Scientist: The target is the VirK protein from Legionella: MKTWTGSVSVIVLCLIINNAYADFTTNNALIVNFTELVKAVESGNDVKAIIHLDRCQITDPTTQSQLAQNLIGASTRFNFTQYLHYNVRVNGQLKDTVTTTMTSSVELPVPGVFWSVFGRLSVFDDDTATLYVDYFDPLHHQSHLVVEWRCDISNGKDTNGLVLINGF

The starting minibinder is: MTDAEEFYELVDMLDDISERKKEAGGGRIKFTEEDMEKIERFIAYLERLKAKGNPRNANLVIILLFYFYSLRERYQ

Predicted structure:
Amino acid sequence: MKTWTGSVSVIVLCLIINNAYADFTTNNALIVNFTELVKAVESGNDVKAIIHLDRCQITDPTTQSQLAQNLIGASTRFNFTQYLHYNVRVNGQLKDTVTTTMTSSVELPVPGVFWSVFGRLSVFDDDTATLYVDYFDPLHHQSHLVVEWRCDISNGKDTNGLVLINGF
Amino acid sequence: MTDAEEFYELVDMLDDISERKKEAGGGRIKFTEEDMEKIERFIAYLERLKAKGNPRNANLVIILLFYFYSLRERYQ
């Protein structure tokens, strides 16, 4: 028998660590309100947002648009790798708010032409949220589309469109 | 008409709607029958792009579909 068991010990240790890490996430991953969100981000936790756009309302129109069978199922994702927690005045009322932003690019149905996409997720102390998205054309220095969705925080047992996940 | 040419006509409508919203000061804008015909044309165009399934612009196509569907519902 070889006394050199380092390779076997390393493999077993990696498997044990991976299993232990996987086990702790099942029941504590969901953030169901604003207060929990603030605590999670201010604890330095890895918070993720999944936004089911087909379960949110575009704020410009007064009527929610839905497809007959939810076949599109559009969703998007934010991470709170950068956030601001602050008060903002909305219609004369102070609201406590957590925001995060992302910027990306999207290729048009015009090959080799790109727009810059700015997104801001703002979560408010009444457990509502807005997703603001700006489709900016850097060549012409112009926004062609600004869309804002209104979503509610999901508790995991509803059809609300904002799912917040605490990845610790 | 190419997909690129059709897309720029769609962009012209996005810009027109944006300008009309500014002029309305956050109030409701009214759509004419001609506007509704354009909305239906662009929905059909976007549905064709969605059916092609190009992953490079799929997210943009879906967002634009939601936007134009909500415009159509607002007219009714």
């Amino acid at each position: 028998m070889k006394t050199w068991t380092g390779s076997v010990s390393v493999i077993v240790l990696c498997l044990i660590i991976n299993n232990a890490y996987a086990d702790f996430t099942t029941n504590n991953a969901l953030i169901v309100n604003f207060t929990e969100l603030v605590k999670a981000v201010e604890s330095g936790n890895d918070v993720k947002a999944i936004i089911h756009l087909d379960r949110c309302q575009i704020t410009d129109p007064t009527t929610q648009s839905q497809l007959a069978q939810n076949l599109i199922g559009a969703s998007t994702r934010f991470n709170f790798t950068q956030y601001l927690h602050y008060n903002v005045r909305v219609n004369g009322q102070l609201k406590d708010t957590v925001t995060t932003t992302m910027t990306s690019s999207v290729e048009l149905p015009v090959p080799g032409v790109f727009w810059s996409v700015f997104g801001r997720l703002s979560v408010f102390d009444d457990d509502t949220a807005t997703l603001y998205v700006d489709y900016f054309d850097p060549l012409h220095h112009q926004s062609h589309l600004v869309v804002e969705w209104r979503c509610d925080i999901s508790n995991g047992k509803d059809t609300n469109g904002l799912v917040l996940i605490n990845g610790f | 008409m190419t997909d690129a040419e059709e897309f720029y006509e769609l962009v012209d409508m996005l810009d027109d709607i944006s300008e009309r919203k500014k002029e309305a000061g956050g109030g409701r804008i009214k759509f004419t029958e001609e506007d509704m015909e354009k909305i239906e044309r662009f929905i059909a165009y976007l549905e064709r792009l969605k059916a092609k399934g190009n992953p490079r612009n799929a997210n943009l196509v879906i967002i634009l579909l939601f936007y134009f569907y909500s415009l159509r519902e607002r007219y009714q």

Colleague: All the structures and binding changes here are computed predictions, not measurements.

Scientist: The first step is S70F in the binder. Better, worse or a tie?

Colleague: A predicted tie. In helix 3, S70 only grazes target I58 and S65, while phenylalanine rests against I58, D60 and T63. Covering more of this partly polar loop brings no clear benefit, so the starting sequence remains the working design.

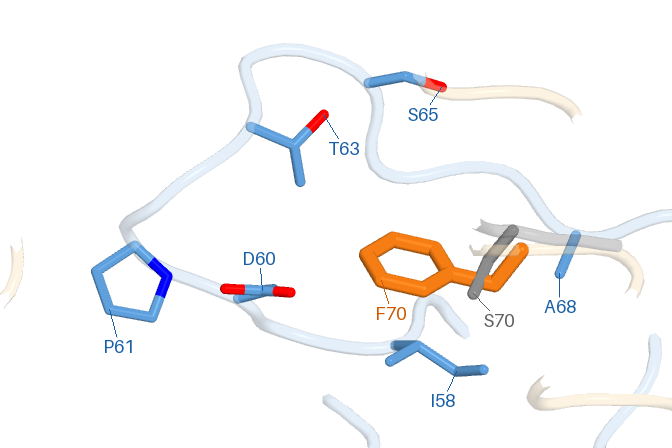
S70F, with the old side chain gray, the new one orange, and target residues including I58, D60 and T63 blue. In every panel, a dashed line is a polar contact in that particular model; only those that persist from model to model count as bonds in the text.

Scientist: Would D3W with R56F strengthen the binder's grip?

Colleague: No, the predicted grip weakens. Binder position 3, in helix 1, just brushes target P109 with either side chain. The binder's loop residue R56 forms a salt bridge with target E107, whereas uncharged phenylalanine hardly reaches V106 and E107. That loss is the likely cause, though the pair cannot establish it. Neither edit is kept.

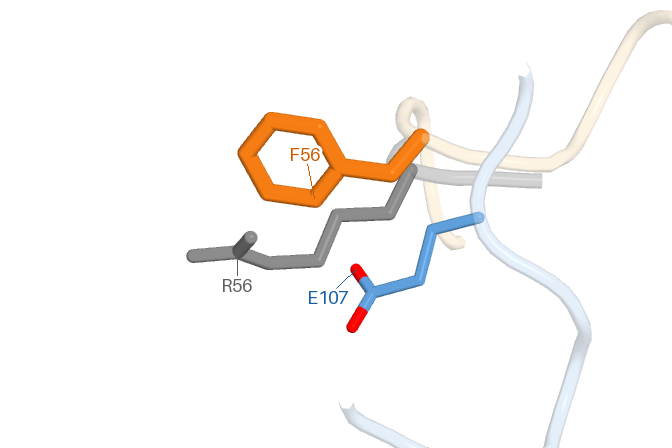
R56F beside target E107.

Scientist: Does the S18A variant hold on as well as the working design?

Colleague: Yes, just about as well in the prediction. Neither serine nor alanine makes a lasting target contact from this helix 1 position, so the hydroxyl seems to matter little. S18 stays.

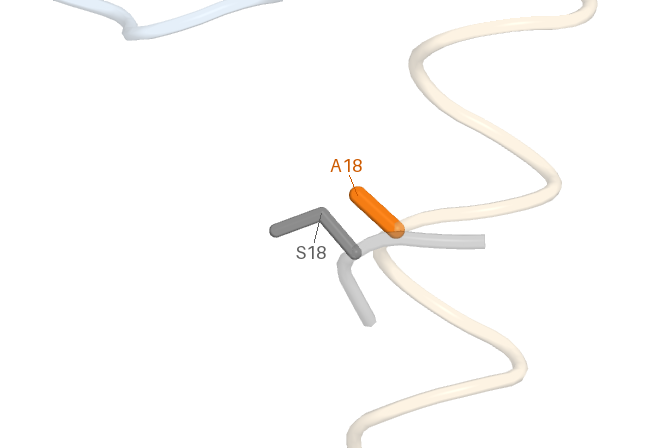
S18A, with no target residue near enough to draw.

Scientist: Would binding be better or worse after R56F alone?

Colleague: Worse, as modelled. The salt bridge and close packing with target E107 disappear again, and a new contact between binder Y69 and target L71 doesn't compensate. This edit is harmful by itself, which suggests that the acidic E107 favors a positive partner. R56 stays.

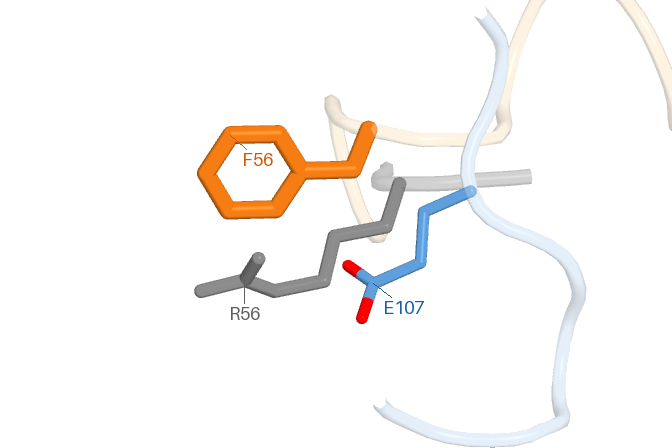
The single edit R56F, shown with target E107.

Scientist: Is N57Y with I63H worth pursuing for binding?

Colleague: Yes, it is predicted to bind far better. In the binder's loop, N57 only skims target E107, L108 and P109, while the larger tyrosine lies against all three. In helix 3, I63 sits against target Y135 and W149. Histidine keeps both, adds V133 and hydrogen-bonds to Y135, plausibly because its ring offers a flat surface along with polar nitrogens.

Elsewhere, binder K50 gains a hydrogen bond to the backbone of target N70. Binder L64 and L65 meet target L145 and L71 respectively, while binder L60 loses target V106. The credit can't be divided between the edits, and both enter the working design.

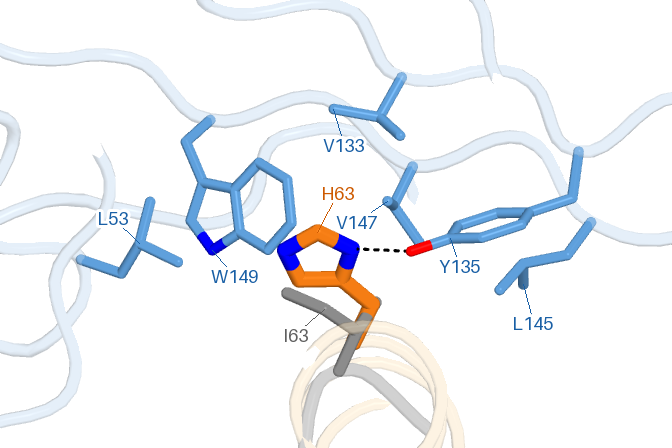
I63H among target residues including V133, Y135 and W149.

Scientist: How would you tag F66W against that new working design: better, worse or tie?

Colleague: Worse, by prediction. F66 in helix 3 nestles among the hydrophobic target residues L53, L71, A74 and W149. Tryptophan loses A74 and reaches D54, I58 and L67, while binder K50 loses its hydrogen bond. The larger ring touches more residues but may disturb the surrounding fit, so it is dropped.

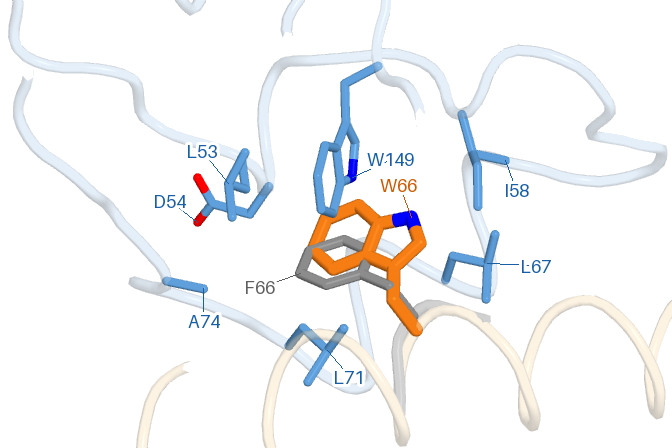
F66W with target L53, D54, I58, L67, L71, A74 and W149.

Scientist: Would a smaller side chain there, F66V, tighten the grip?

Colleague: No, it is expected to loosen it. Valine keeps target L71 and W149 but trades L53 and A74 for I58 and L67, and binder Y67 loses target V147. It probably fills this hydrophobic site less well than phenylalanine, which stays.

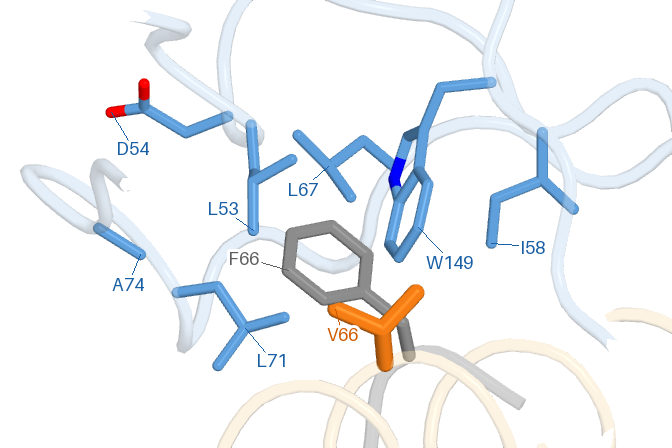
F66V with target residues including L53, L71, A74 and W149.

Scientist: With L65F and F66W together, does the binder hold on as well as before?

Colleague: No, its computed hold is weaker. Position 65 in helix 3 touches target L71 as either leucine or phenylalanine. W66 again gives up target A74 and spreads to D54, I58 and L67, now with A68 too, and binder K50 again loses its hydrogen bond. L65F doesn't rescue the tryptophan, and both are set aside.

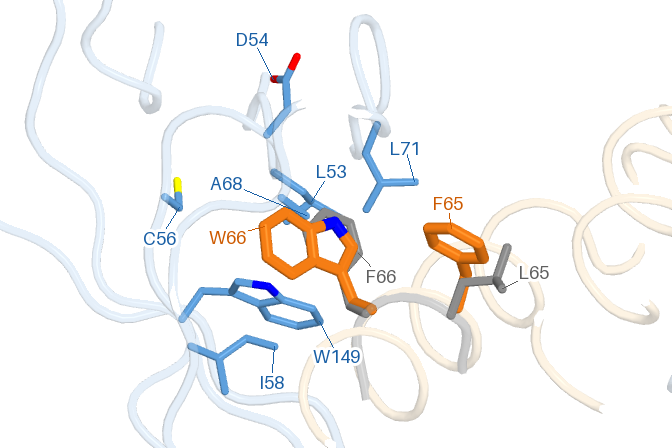
L65F and F66W near target residues including L53, I58, L71 and W149.

Scientist: Would the binder do better or worse after F7L?

Colleague: Neither, predicted binding is similar. F7 in helix 1 lies against target L108, P109, V110 and W115, and leucine retains only the first two. Other contacts rearrange: binder A4 loses target V110, for instance, while binder L60 picks up target W115. Such gains may offset the losses. The working design keeps F7.

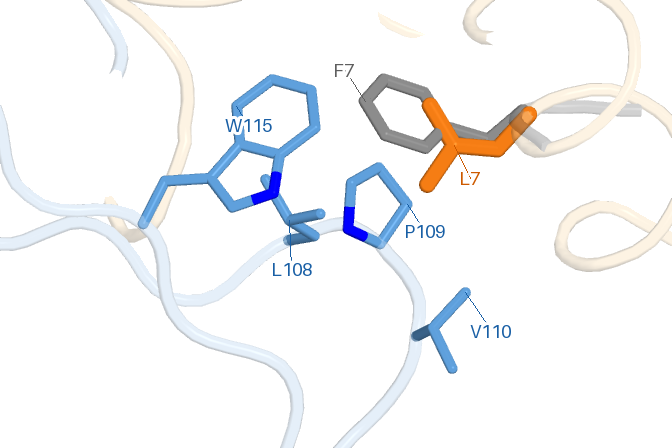
F7L beside target L108, P109, V110 and W115.

Scientist: Is the variant with L60F and L65Y worth taking further?

Colleague: No, it is predicted to bind far worse. In helix 3, L60 contacts target Y135, and phenylalanine adds V106, L108 and W115. Y65 meets target L71 just as leucine does, and binder K50 loses its bond to target N70. Two bulkier side chains may keep the helix from seating well, but neither can be blamed alone. Both leucines stay.

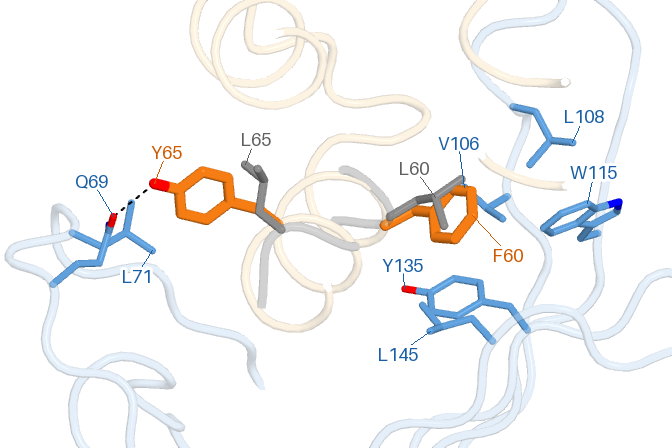
L60F and L65Y with target residues including L71, V106, L108, W115 and Y135.

Scientist: Better, worse or tie for F66Y with L71P?

Colleague: Far worse in the prediction. Y66 hydrogen-bonds to the backbone of target L53 and D54 but loses W149. Binder L71, also in helix 3, has no stable target contact, and proline there only grazes target T63. The binder shifts on the target and loses its K50 hydrogen bond. Proline tends to disrupt helices, and a hydroxyl may sit poorly in a hydrophobic site, so either edit could be responsible. Neither is kept.

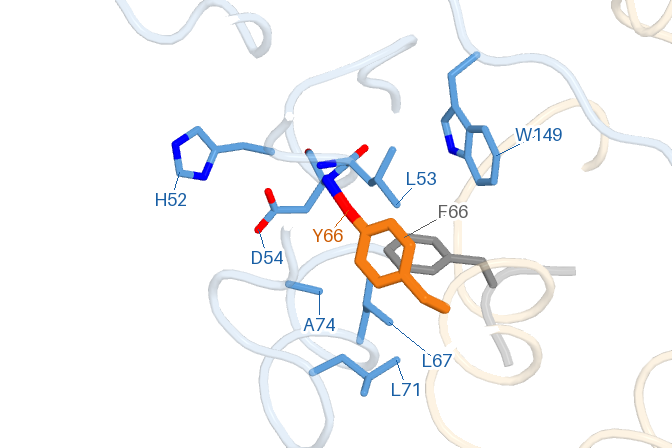
F66Y among target residues including L53, D54, L71, A74 and W149.

Scientist: Would V11Y plus S70D strengthen binding?

Colleague: No, modelled binding is much weaker. In helix 1, Y11 keeps valine's contacts with target W115 and H144 and adds a hydrogen bond to H144, but binder L14 loses touch with that histidine. Binder S70 now rests on target I58 and P61, and aspartate keeps only I58. Crowding at position 11 or a charge beside a hydrophobic residue could outweigh the new bond. The pair is dropped.

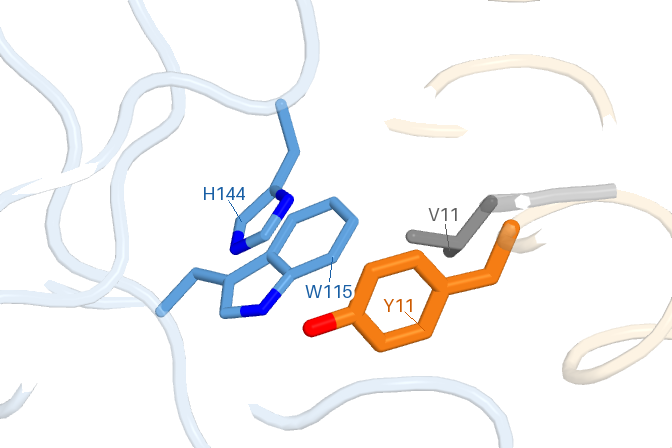
V11Y next to target W115 and H144.

Scientist: Does F7Y leave the binder holding on as well as before?

Colleague: No, it is expected to hold less well. Tyrosine meets the same target residues as phenylalanine, L108, P109, V110 and W115, so the contacts don't explain the decline. Since leucine is tolerated here, the cost may lie in putting a hydroxyl against a nonpolar patch. F7 stays.

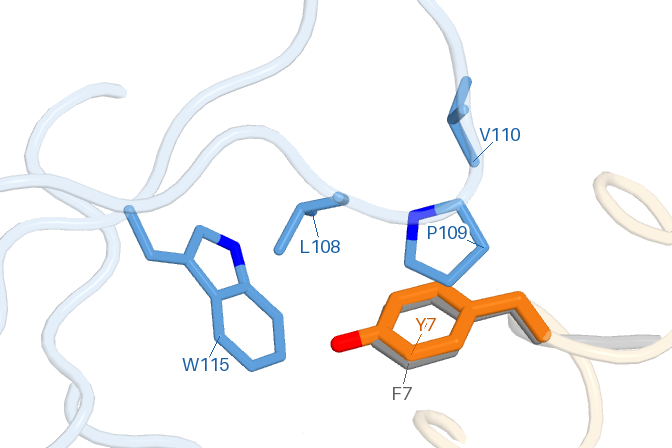
F7Y with target L108, P109, V110 and W115.

Scientist: Would binding be better or worse after R74A?

Colleague: Better, according to the prediction. Near the end of helix 3, arginine and alanine both touch target P61, while binder Y69 gains a contact with target L71. The contacts offer no clear explanation. Alanine favors helices and may supply the same packing without a long, flexible, charged side chain. R74A joins the working design.

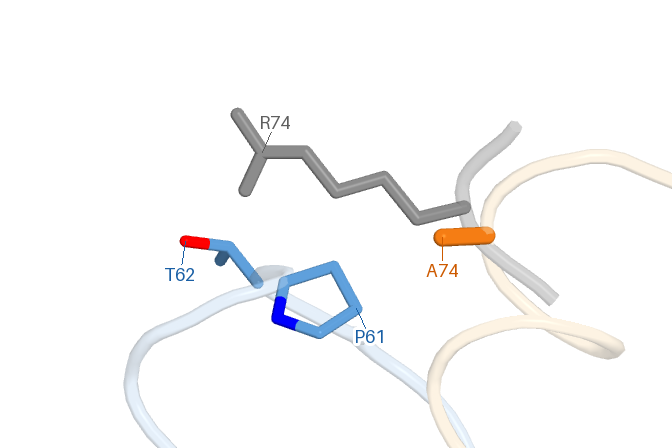
R74A beside target P61 and T62.

Scientist: Is D3K with Y45H worth pursuing?

Colleague: No, its predicted binding is worse. Binder position 3 still only brushes target P109 after the charge reversal, and histidine at 45, in helix 2, loses tyrosine's faint contact with that proline. Among other shifts, binder R56 no longer nestles against target E107, and binder S70 and L71 lose target P61. The effect may therefore be indirect. Neither edit is kept.

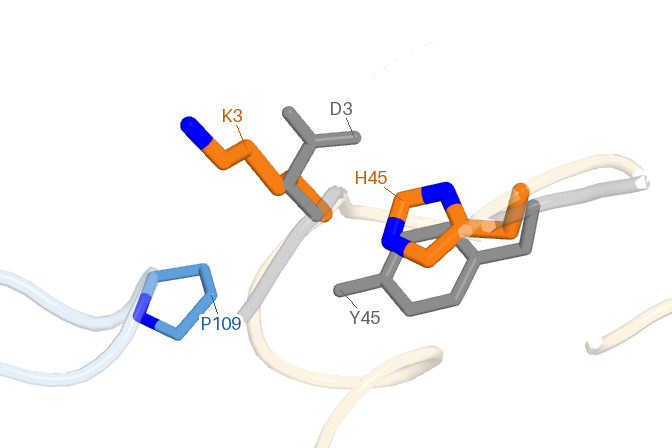
D3K and Y45H with target P109.

Scientist: Which design comes out best overall?

Colleague: The one carrying N57Y, I63H and R74A, predicted to bind far better than the start, with a confidently modelled interface: MTDAEEFYELVDMLDDISERKKEAGGGRIKFTEEDMEKIERFIAYLERLKAKGNPRYANLVIHLLFYFYSLREAYQ

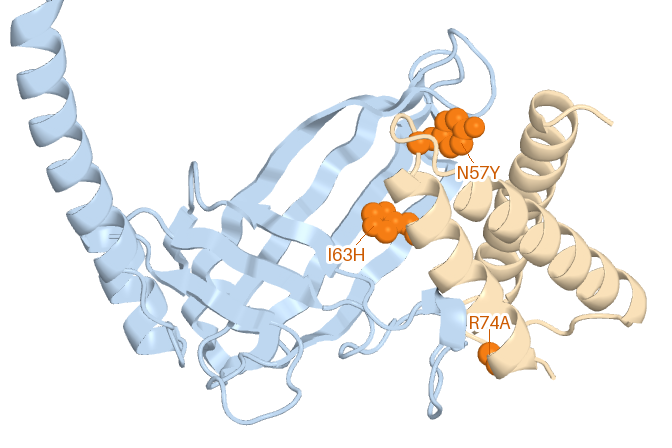
The final complex, with the target pale blue, the binder pale orange, and the side chains from N57Y, I63H and R74A as orange spheres.

Scientist: So what does this target want from a binder?

Colleague: The predictions favor closely fitted hydrophobic packing supported by a few polar contacts. In the binder's loop, that means positive R56 facing target E107. It also means the pairing of aromatic Y57, across target E107 to P109, with H63, which lies against target W149 and hydrogen-bonds to Y135. Binder position 66 prefers phenylalanine to tryptophan or valine among target L53, L71 and W149. Position 7 suits nonpolar phenylalanine or leucine beside target L108 and P109, and position 74 does better with alanine than arginine against target P61.

The predictions argue against removing the R56 salt bridge or adding a hydroxyl at binder position 7. Less certainly, because the edits come in pairs, they disfavor aromatic rings at 60 and 65, tyrosine at 66 with proline at 71, and tyrosine at 11 with aspartate at 70. Extra contacts or hydrogen bonds alone don't ensure better predicted binding.